The starting design is a 63-residue minibinder that lays its third strand along a strand of the target, a putative quinol monooxygenase from Eubacteriales, with a helix packed alongside. Every structure and outcome here is computed, and none comes from measurement.

Target sequence: MSQSVITLNVIYTLKPGMASAFLNALAEDGVLDRIRQEAGCLQYEMFAAADTPDRLLLAEQWDSQANMDAHVAGPHFKTMQSIEGLHVDGVEVRRFDPPKD

Starting binder sequence: EEVEVEVVVEVELPDGSKSEIRLRIRKHDDGLEITITYKPSAFDPASKLFKESTKEAKELLEQ

Binder Leu32, Ile34, Ile36 and Tyr38 form backbone hydrogen bonds with target Asp97, Arg95, Val93 and Val91, respectively. From the binder's helix, Phe43 rests on target Phe77 and Gln81, and Phe50 on target Val93 and Arg95. This is the first working design, and each variant mutates the binder and is compared with the working design of the moment.

Q: Glu33 packs on target Phe96, and the helix residue Lys58 forms a salt bridge with target Asp97. Is the predicted effect of Glu33 to Tyr and Lys58 to Pro on affinity positive, negative, or null?

A: Negative. Tyr33 still meets target Phe96, but Pro58 has no steady contact, and binder Glu62 loses its salt bridge to target Lys100. Proline may distort the end of the helix.

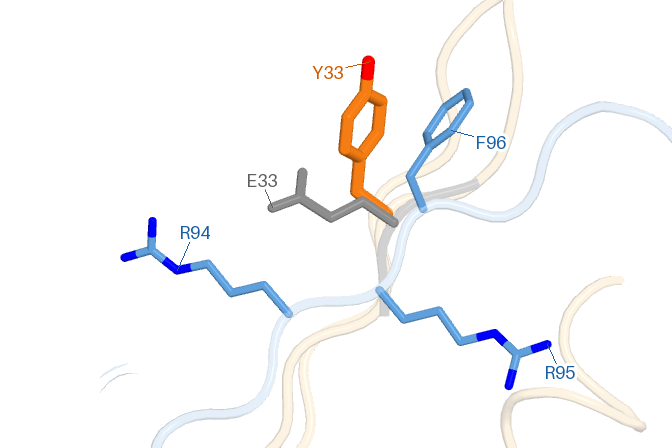
Glu33 to Tyr near target Arg94, Arg95 and Phe96, with the old side chain gray, the new one orange and target residues blue. Here and below, any dashes link polar atoms that lie close in one sampled model; only those that persist from model to model count as bonds in the text.

Q: Lys18 is off the interface, Ile34 pairs with the target backbone, Tyr38 covers target Val91 and Val93, and the loop residue Pro40 touches target Val88 and Val91. Which bin fits the prediction for Lys18 to Arg, Ile34 to Val, Tyr38 to Phe and Pro40 to Trp: stronger binder, weaker binder, or no change?

A: Stronger binder, and this becomes the working design. Phe38 gives up target Val93, but Trp40 spreads across target Gln81, Glu84, Gly85, Val88 and Val91 and adds a backbone hydrogen bond to Asp89. The broad ring, with a backbone NH that proline lacks, is the likeliest contributor, though it is not tested alone.

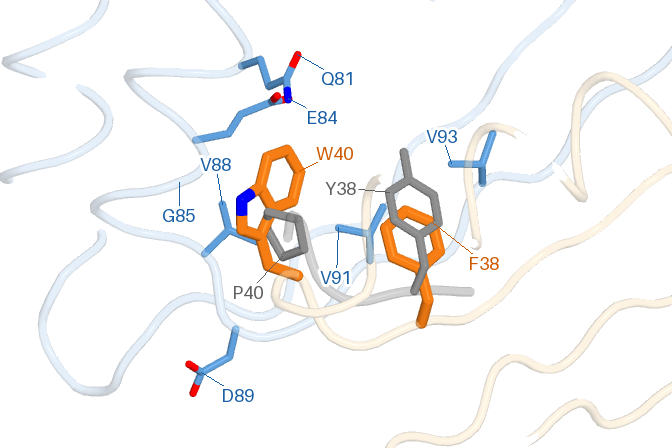
Pro40 to Trp and Tyr38 to Phe, with target Gln81, Glu84, Gly85, Val88, Asp89, Val91 and Val93.

Q: Asp30 and Lys39 only graze the target, Leu32 pairs with target Asp97, and Ile36 packs on target Val93. What do Asp30 to Asn, Leu32 to Asn, Ile36 to Phe and Lys39 to Tyr do to predicted affinity?

A: They lower it sharply. The backbone bonds survive, but Phe36 does not pack on target Val93. The ring may fit poorly there, and polar Asn32 may weaken the binder's strand.

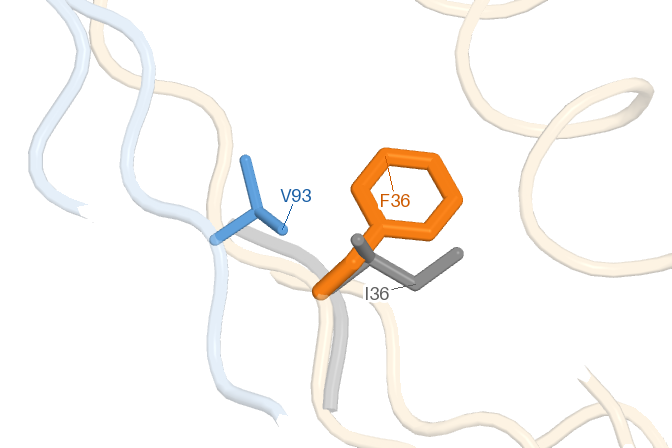
Ile36 to Phe beside target Val93.

Q: Glu33 now pairs its charge with target Arg94, Trp40 covers its broad patch, and Asp30 and Lys39 are peripheral. Would Asp30 to Met, Glu33 to Asp, Lys39 to His and Trp40 to Gly be a predicted upgrade for binding?

A: No, a major downgrade. Gly40 keeps the backbone bond to target Asp89 but none of the packing, and the shorter Asp33 loses the salt bridge. The backbone bond at 40 is apparently not enough.

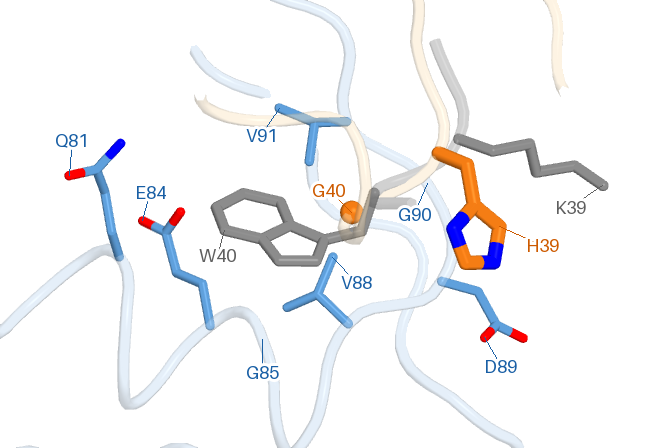
Trp40 to Gly and Lys39 to His, with target Gln81, Glu84, Gly85 and Val88 through Val91.

Q: Arg26 has no steady target contact, while Leu32, Glu33 and Ile36 line the pairing strand opposite target Asp97, Phe96 and Val93. Quick check on Arg26 to Trp, Leu32 to Met, Glu33 to Pro and Ile36 to Leu: predicted gain, loss, or wash?

A: A large loss, with no reliable placement on the target. Proline suits the middle of a strand poorly and is a plausible cause, though the four mutations cannot be separated.

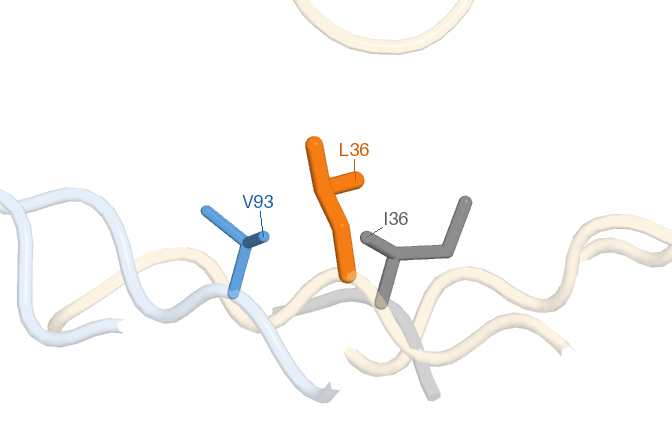
Ile36 to Leu beside target Val93.

Q: Leu32 faces target Asp97, Glu33 reaches target Arg94, and Phe43 and Phe50 press on the target from the helix. Is the modelled effect of Leu32 to Asp, Glu33 to Asp, Phe43 to Met and Phe50 to Ile positive, negative, or null?

A: Strongly negative. The salt bridge to target Arg94 goes, Met43 loses target Gln81, Ile50 loses target Arg95, and Ile36 slips off target Val93. Asp32 may also be repelled by the target's Asp97.

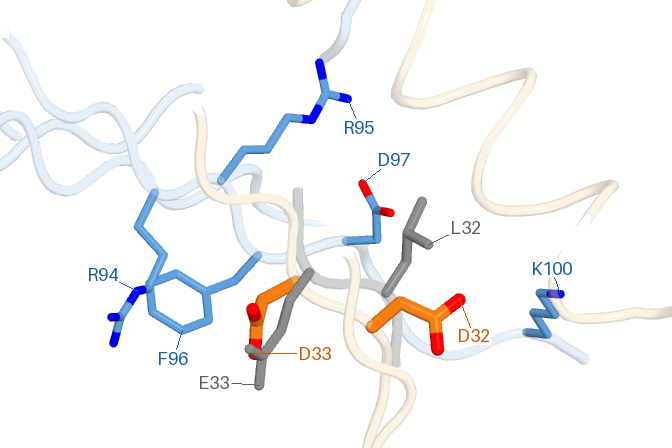
Leu32 to Asp and Glu33 to Asp, with target Arg94 through Asp97 and Lys100.

Q: Glu33 contacts target Arg94 and Phe96, Lys39 skims target Asp89, Phe43 meets target Phe77 and Gln81, and Phe50 spans target Val93 and Arg95. Sort Glu33 to Met, Lys39 to Arg, Phe43 to Tyr and Phe50 to Leu by prediction: stronger, weaker, or no change?

A: Weaker. Tyr43 keeps both partners and Phe38 gains target Val93, but Met33 loses both of its own and Leu50 loses target Arg95. As with isoleucine, an aliphatic side chain at 50 seems unable to replace a flat ring against arginine.

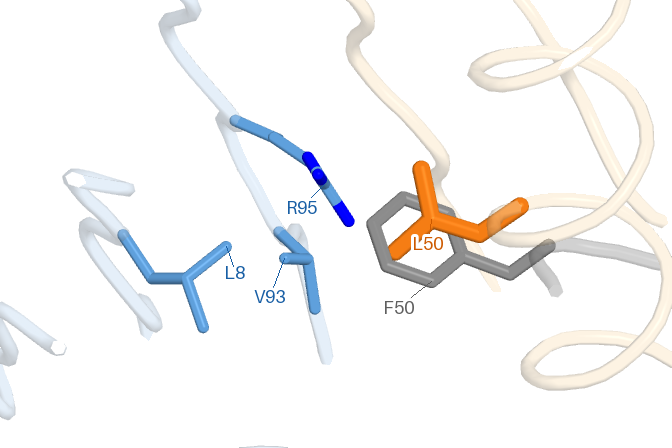
Phe50 to Leu, with target Leu8, Val93 and Arg95.

Q: Arg24 and Glu33 both lie near target Arg94, Asp29 brushes target Pro99, and Ile36 sits on target Val93. What do Arg24 to Gln, Asp29 to Pro, Glu33 to Lys and Ile36 to Val do to expected affinity?

A: They lower it greatly, and the binding position becomes uncertain. Lys33 would replace an attraction to target Arg94 with repulsion, which may be part of the cause.

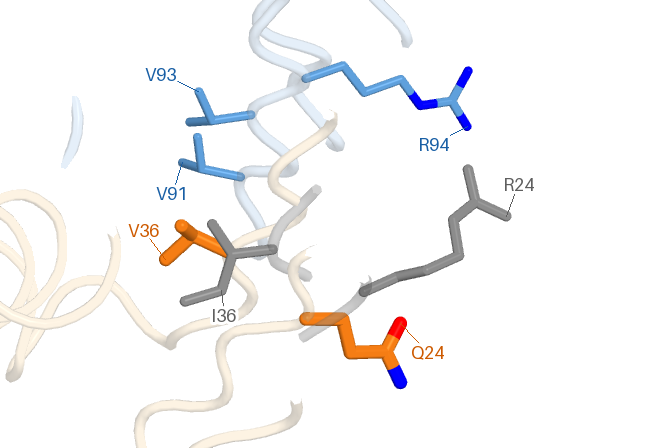
Ile36 to Val and Arg24 to Gln, with target Val91, Val93 and Arg94.

Q: Asp30 and Leu32 lie by target Asp97, Lys58 bonds to target Gln65 and Asp97, and Glu62 rests on target Lys100. Suppose the binder takes Asp30 to Glu, Leu32 to Phe, Lys58 to Gly and Glu62 to Tyr. Is that a predicted upgrade?

A: No, a steep downgrade, without a trustworthy bound arrangement. Glycine cannot make the lysine's bonds and tends to loosen helices, which could unsettle this end of the interface.

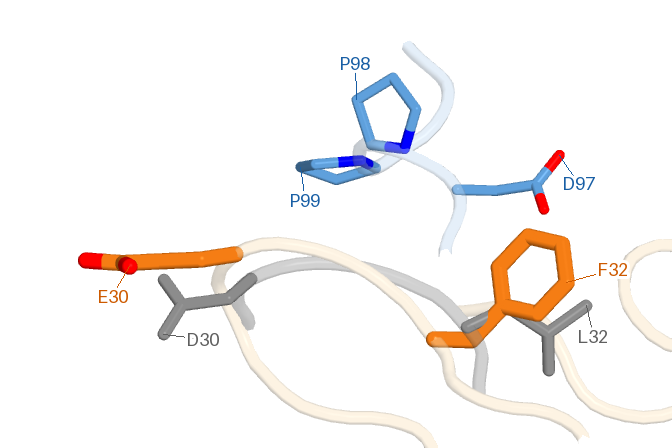
Leu32 to Phe and Asp30 to Glu, with target Asp97, Pro98 and Pro99.

Q: Ile36 packs on target Val93, and Lys39 lightly touches target Asp89 and Gly90. Are Ile36 to Thr and Lys39 to Phe a predicted gain, loss, or wash?

A: A loss. Phe39 stays peripheral, and Thr36 keeps its backbone bond but stops packing on target Val93, although Phe38 picks up that contact. Smaller, more polar threonine is probably a poorer partner for valine.

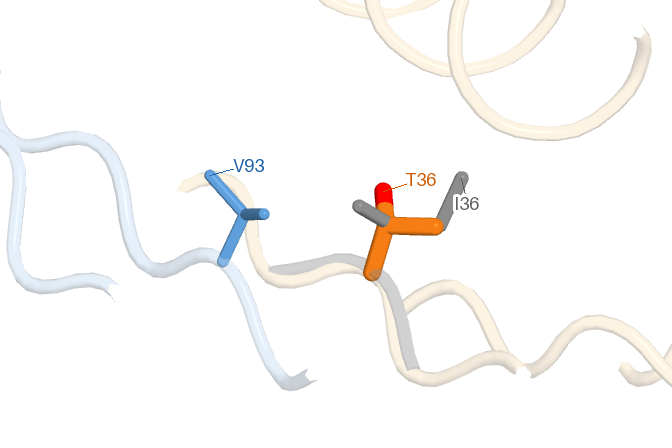
Ile36 to Thr beside target Val93.

Q: Leu32, Val34 and Phe38 pair with the target strand, Phe38 also covers target Val91, and Glu62 meets target Lys100. Is the computed effect of Leu32 to Ile, Val34 to Phe, Phe38 to Glu and Glu62 to Tyr positive, negative, or null?

A: Very negative, and the complex cannot be placed with confidence. A charge against target Val91 and extra bulk at 34 are both suspects.

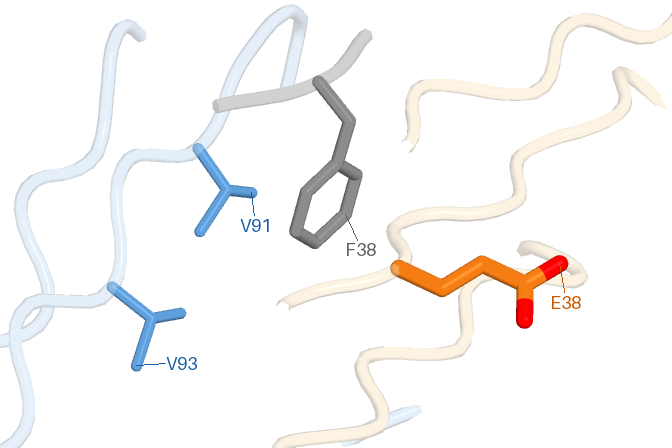
Phe38 to Glu overlaid on the working design's pose, with target Val91 and Val93.

Q: Arg24 sits near the like charge of target Arg94, with which Glu33 forms a salt bridge. Are Arg24 to Tyr and Glu33 to Ile predicted to give a stronger binder, a weaker binder, or no change?

A: A weaker binder. Tyr24 makes no lasting contact, Ile33 packs on target Arg94 and Phe96, and Asp30 settles on target Pro99. Added packing and relieved repulsion apparently do not repay the lost charge pair.

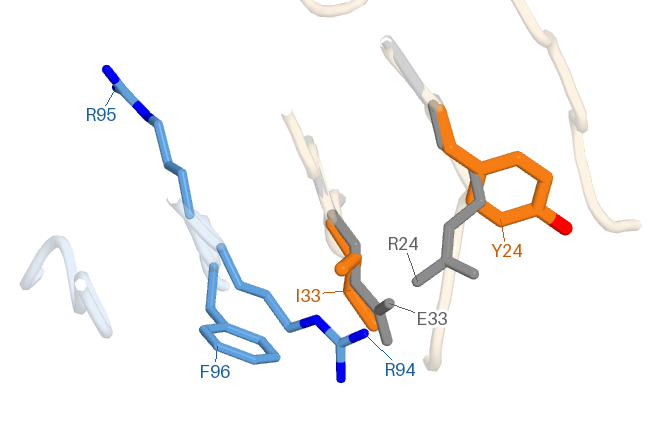
Glu33 to Ile and Arg24 to Tyr, with target Arg94, Arg95 and Phe96.

Q: Phe38 lies on target Val91, and Lys39 skims target Asp89 and Gly90. What do Phe38 to Met and Lys39 to Asn do to modelled affinity?

A: They lower it sharply. Both positions keep the same partners, so the contacts do not explain the drop.

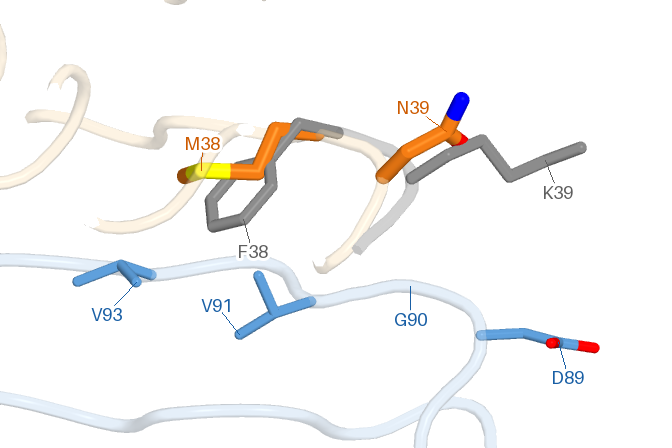
Phe38 to Met and Lys39 to Asn, with target Asp89, Gly90, Val91 and Val93.

Q: Val34 pairs with target Arg95, Phe38 covers target Val91, Lys39 is peripheral, and Lys58 bonds to target Gln65 and Asp97. Would Val34 to Trp, Phe38 to His, Lys39 to Tyr and Lys58 to Gln be an expected upgrade?

A: No, a large downgrade, with no dependable docking. A big ring at 34 again accompanies a more polar residue at 38, so either crowding or lost nonpolar contact could be responsible.

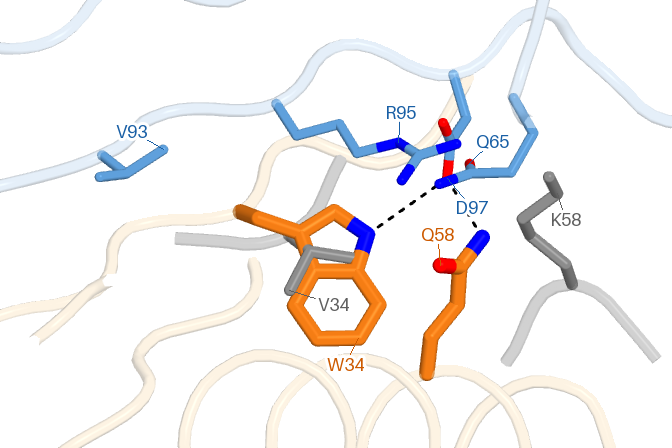
Val34 to Trp and Lys58 to Gln, with target Gln65, Val93, Arg95 and Asp97.

Q: Asp29 brushes target Pro99, and Phe43 packs on target Phe77 and Gln81. Quick check on Asp29 to Gly and Phe43 to Leu: predicted gain, loss, or wash?

A: A wash, so the working design stays. Leu43 only grazes target Gln81 and Gly29 has no steady contact, while Asp30 gains target Pro99 and Glu62 leaves target Lys100. The ring at 43 seems dispensable, unless the loop change compensates.

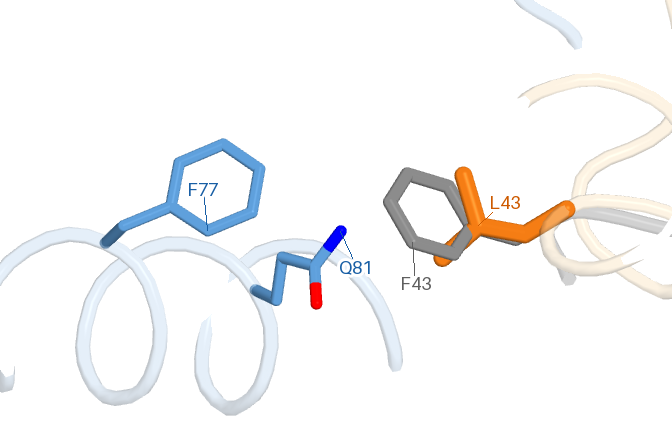
Phe43 to Leu, with target Phe77 and Gln81.

Q: Gly31, at the start of the pairing strand, skims target Asp97 through Pro99, and Asp44 skims target Gln81. Is the predicted effect of Gly31 to Tyr and Asp44 to Leu positive, negative, or null?

A: Negative. Tyr31 gains packing on target Phe96, but Leu44 makes no stable contact and Glu62 leaves target Lys100. The preceding turn may need glycine's flexibility.

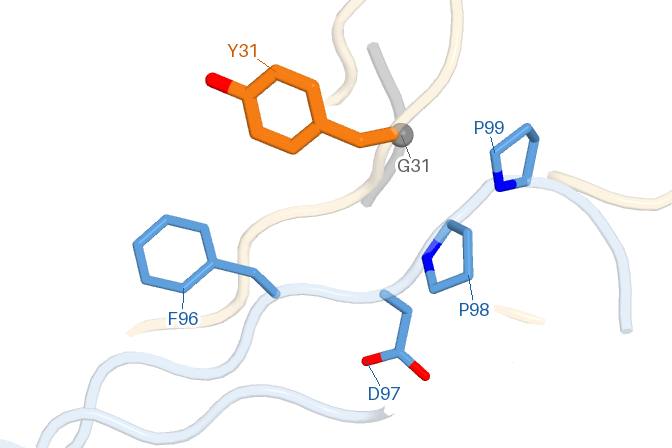
Gly31 to Tyr, with target Phe96 through Pro99.

Q: Trp40 and Phe43 together cover the target's helical surface from Phe77 to Gly85. Which predicted bin takes Trp40 to Phe and Phe43 to Thr: stronger, weaker, or no change?

A: Much weaker, with the binding position left unclear. Shrinking both side chains probably leaves too little to hold this patch.

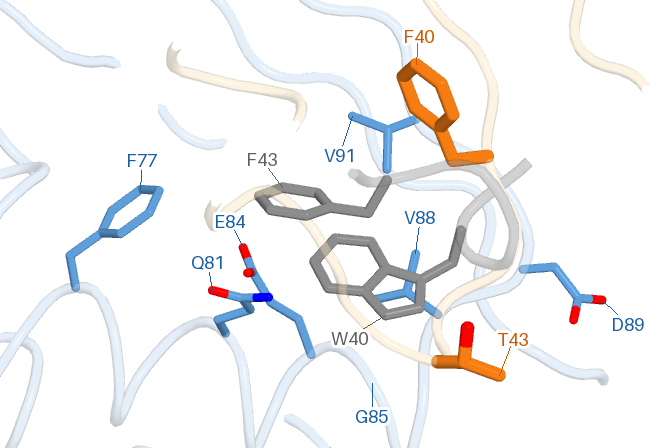
Trp40 to Phe and Phe43 to Thr overlaid on the working design's pose, with target residues including Phe77, Gln81, Glu84 and Val88.

Q: Lys27 has no steady target contact, and the loop residue Asp30 grazes target Asp97 through Pro99. What do Lys27 to Met and Asp30 to Gly do to predicted affinity?

A: They raise it, and this becomes the working design. Met27 stays off the interface, Gly30 skims target Pro98 through Lys100, and Leu32 now packs on target Asp97. Glycine may ease the turn and remove a negative charge near that aspartate, though Met27 could also contribute.

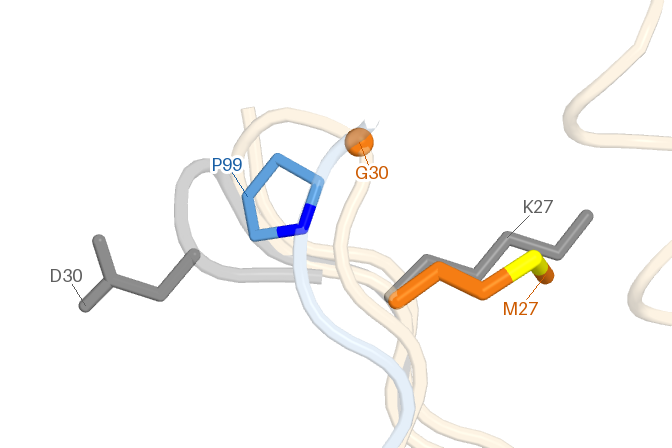
Asp30 to Gly and Lys27 to Met near target Pro99, with the earlier binder overlaid on the variant's pose.

Q: Phe43 rests on target Phe77 and Gln81, and Glu62 now forms a salt bridge with target Lys100. Would Phe43 to His and Glu62 to Leu be a predicted upgrade?

A: No, a large downgrade, and no reliable complex emerges. Making a nonpolar contact more polar while removing a charge pair may loosen both ends of the helix.

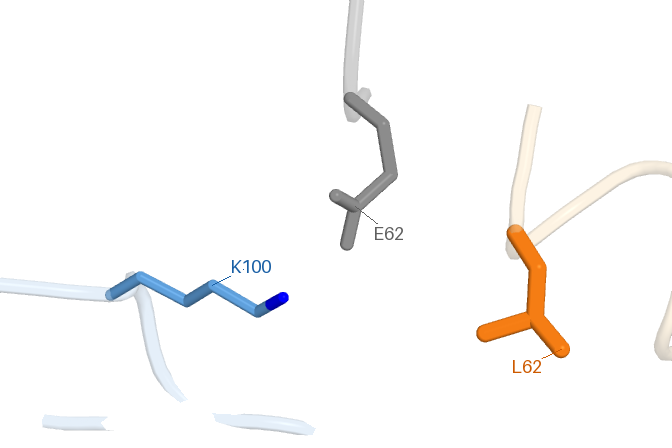
Glu62 to Leu overlaid on the working design's pose, with target Lys100.

The best design overall carries Lys18 to Arg, Lys27 to Met, Asp30 to Gly, Ile34 to Val, Tyr38 to Phe and Pro40 to Trp. It is predicted to bind better than the start, with a confidently modelled interface.

Final binder sequence: EEVEVEVVVEVELPDGSRSEIRLRIRMHDGGLEVTITFKWSAFDPASKLFKESTKEAKELLEQ

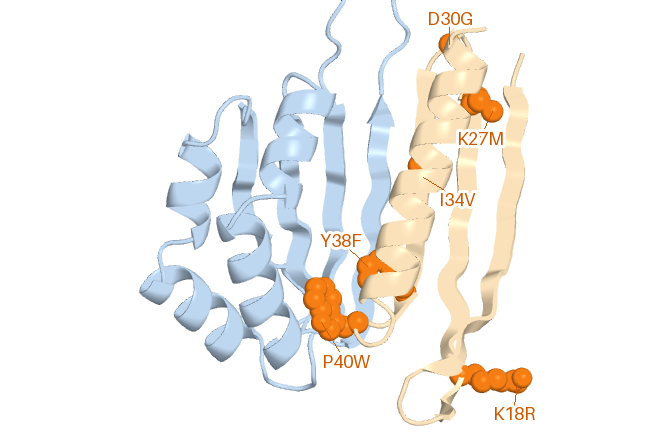
The final complex, with the target pale blue, the binder pale orange and side chains that differ from the start as orange spheres.

The predictions favor a binder strand that pairs with the target from Asp89 to Asp97, with leucine at 32, compact valine at 34, isoleucine at 36 against target Val93 and phenylalanine at 38 against target Val91. Tryptophan at 40 supplies the broadest contact, and glycines suit the turn at 30 and 31. On the helix, they favor phenylalanine at 50 over target Leu8, Val93 and Arg95, and a sizeable nonpolar residue at 43. Glu33 by target Phe96 and Arg94, Lys58 by target Gln65, and Glu62 by target Lys100 are worth keeping.

They disfavor proline within the strand or helix, bulky rings at 34 or 36, polar residues at 36 or 38, and a smaller side chain at 40. Because every variant combines mutations, these preferences remain inferences.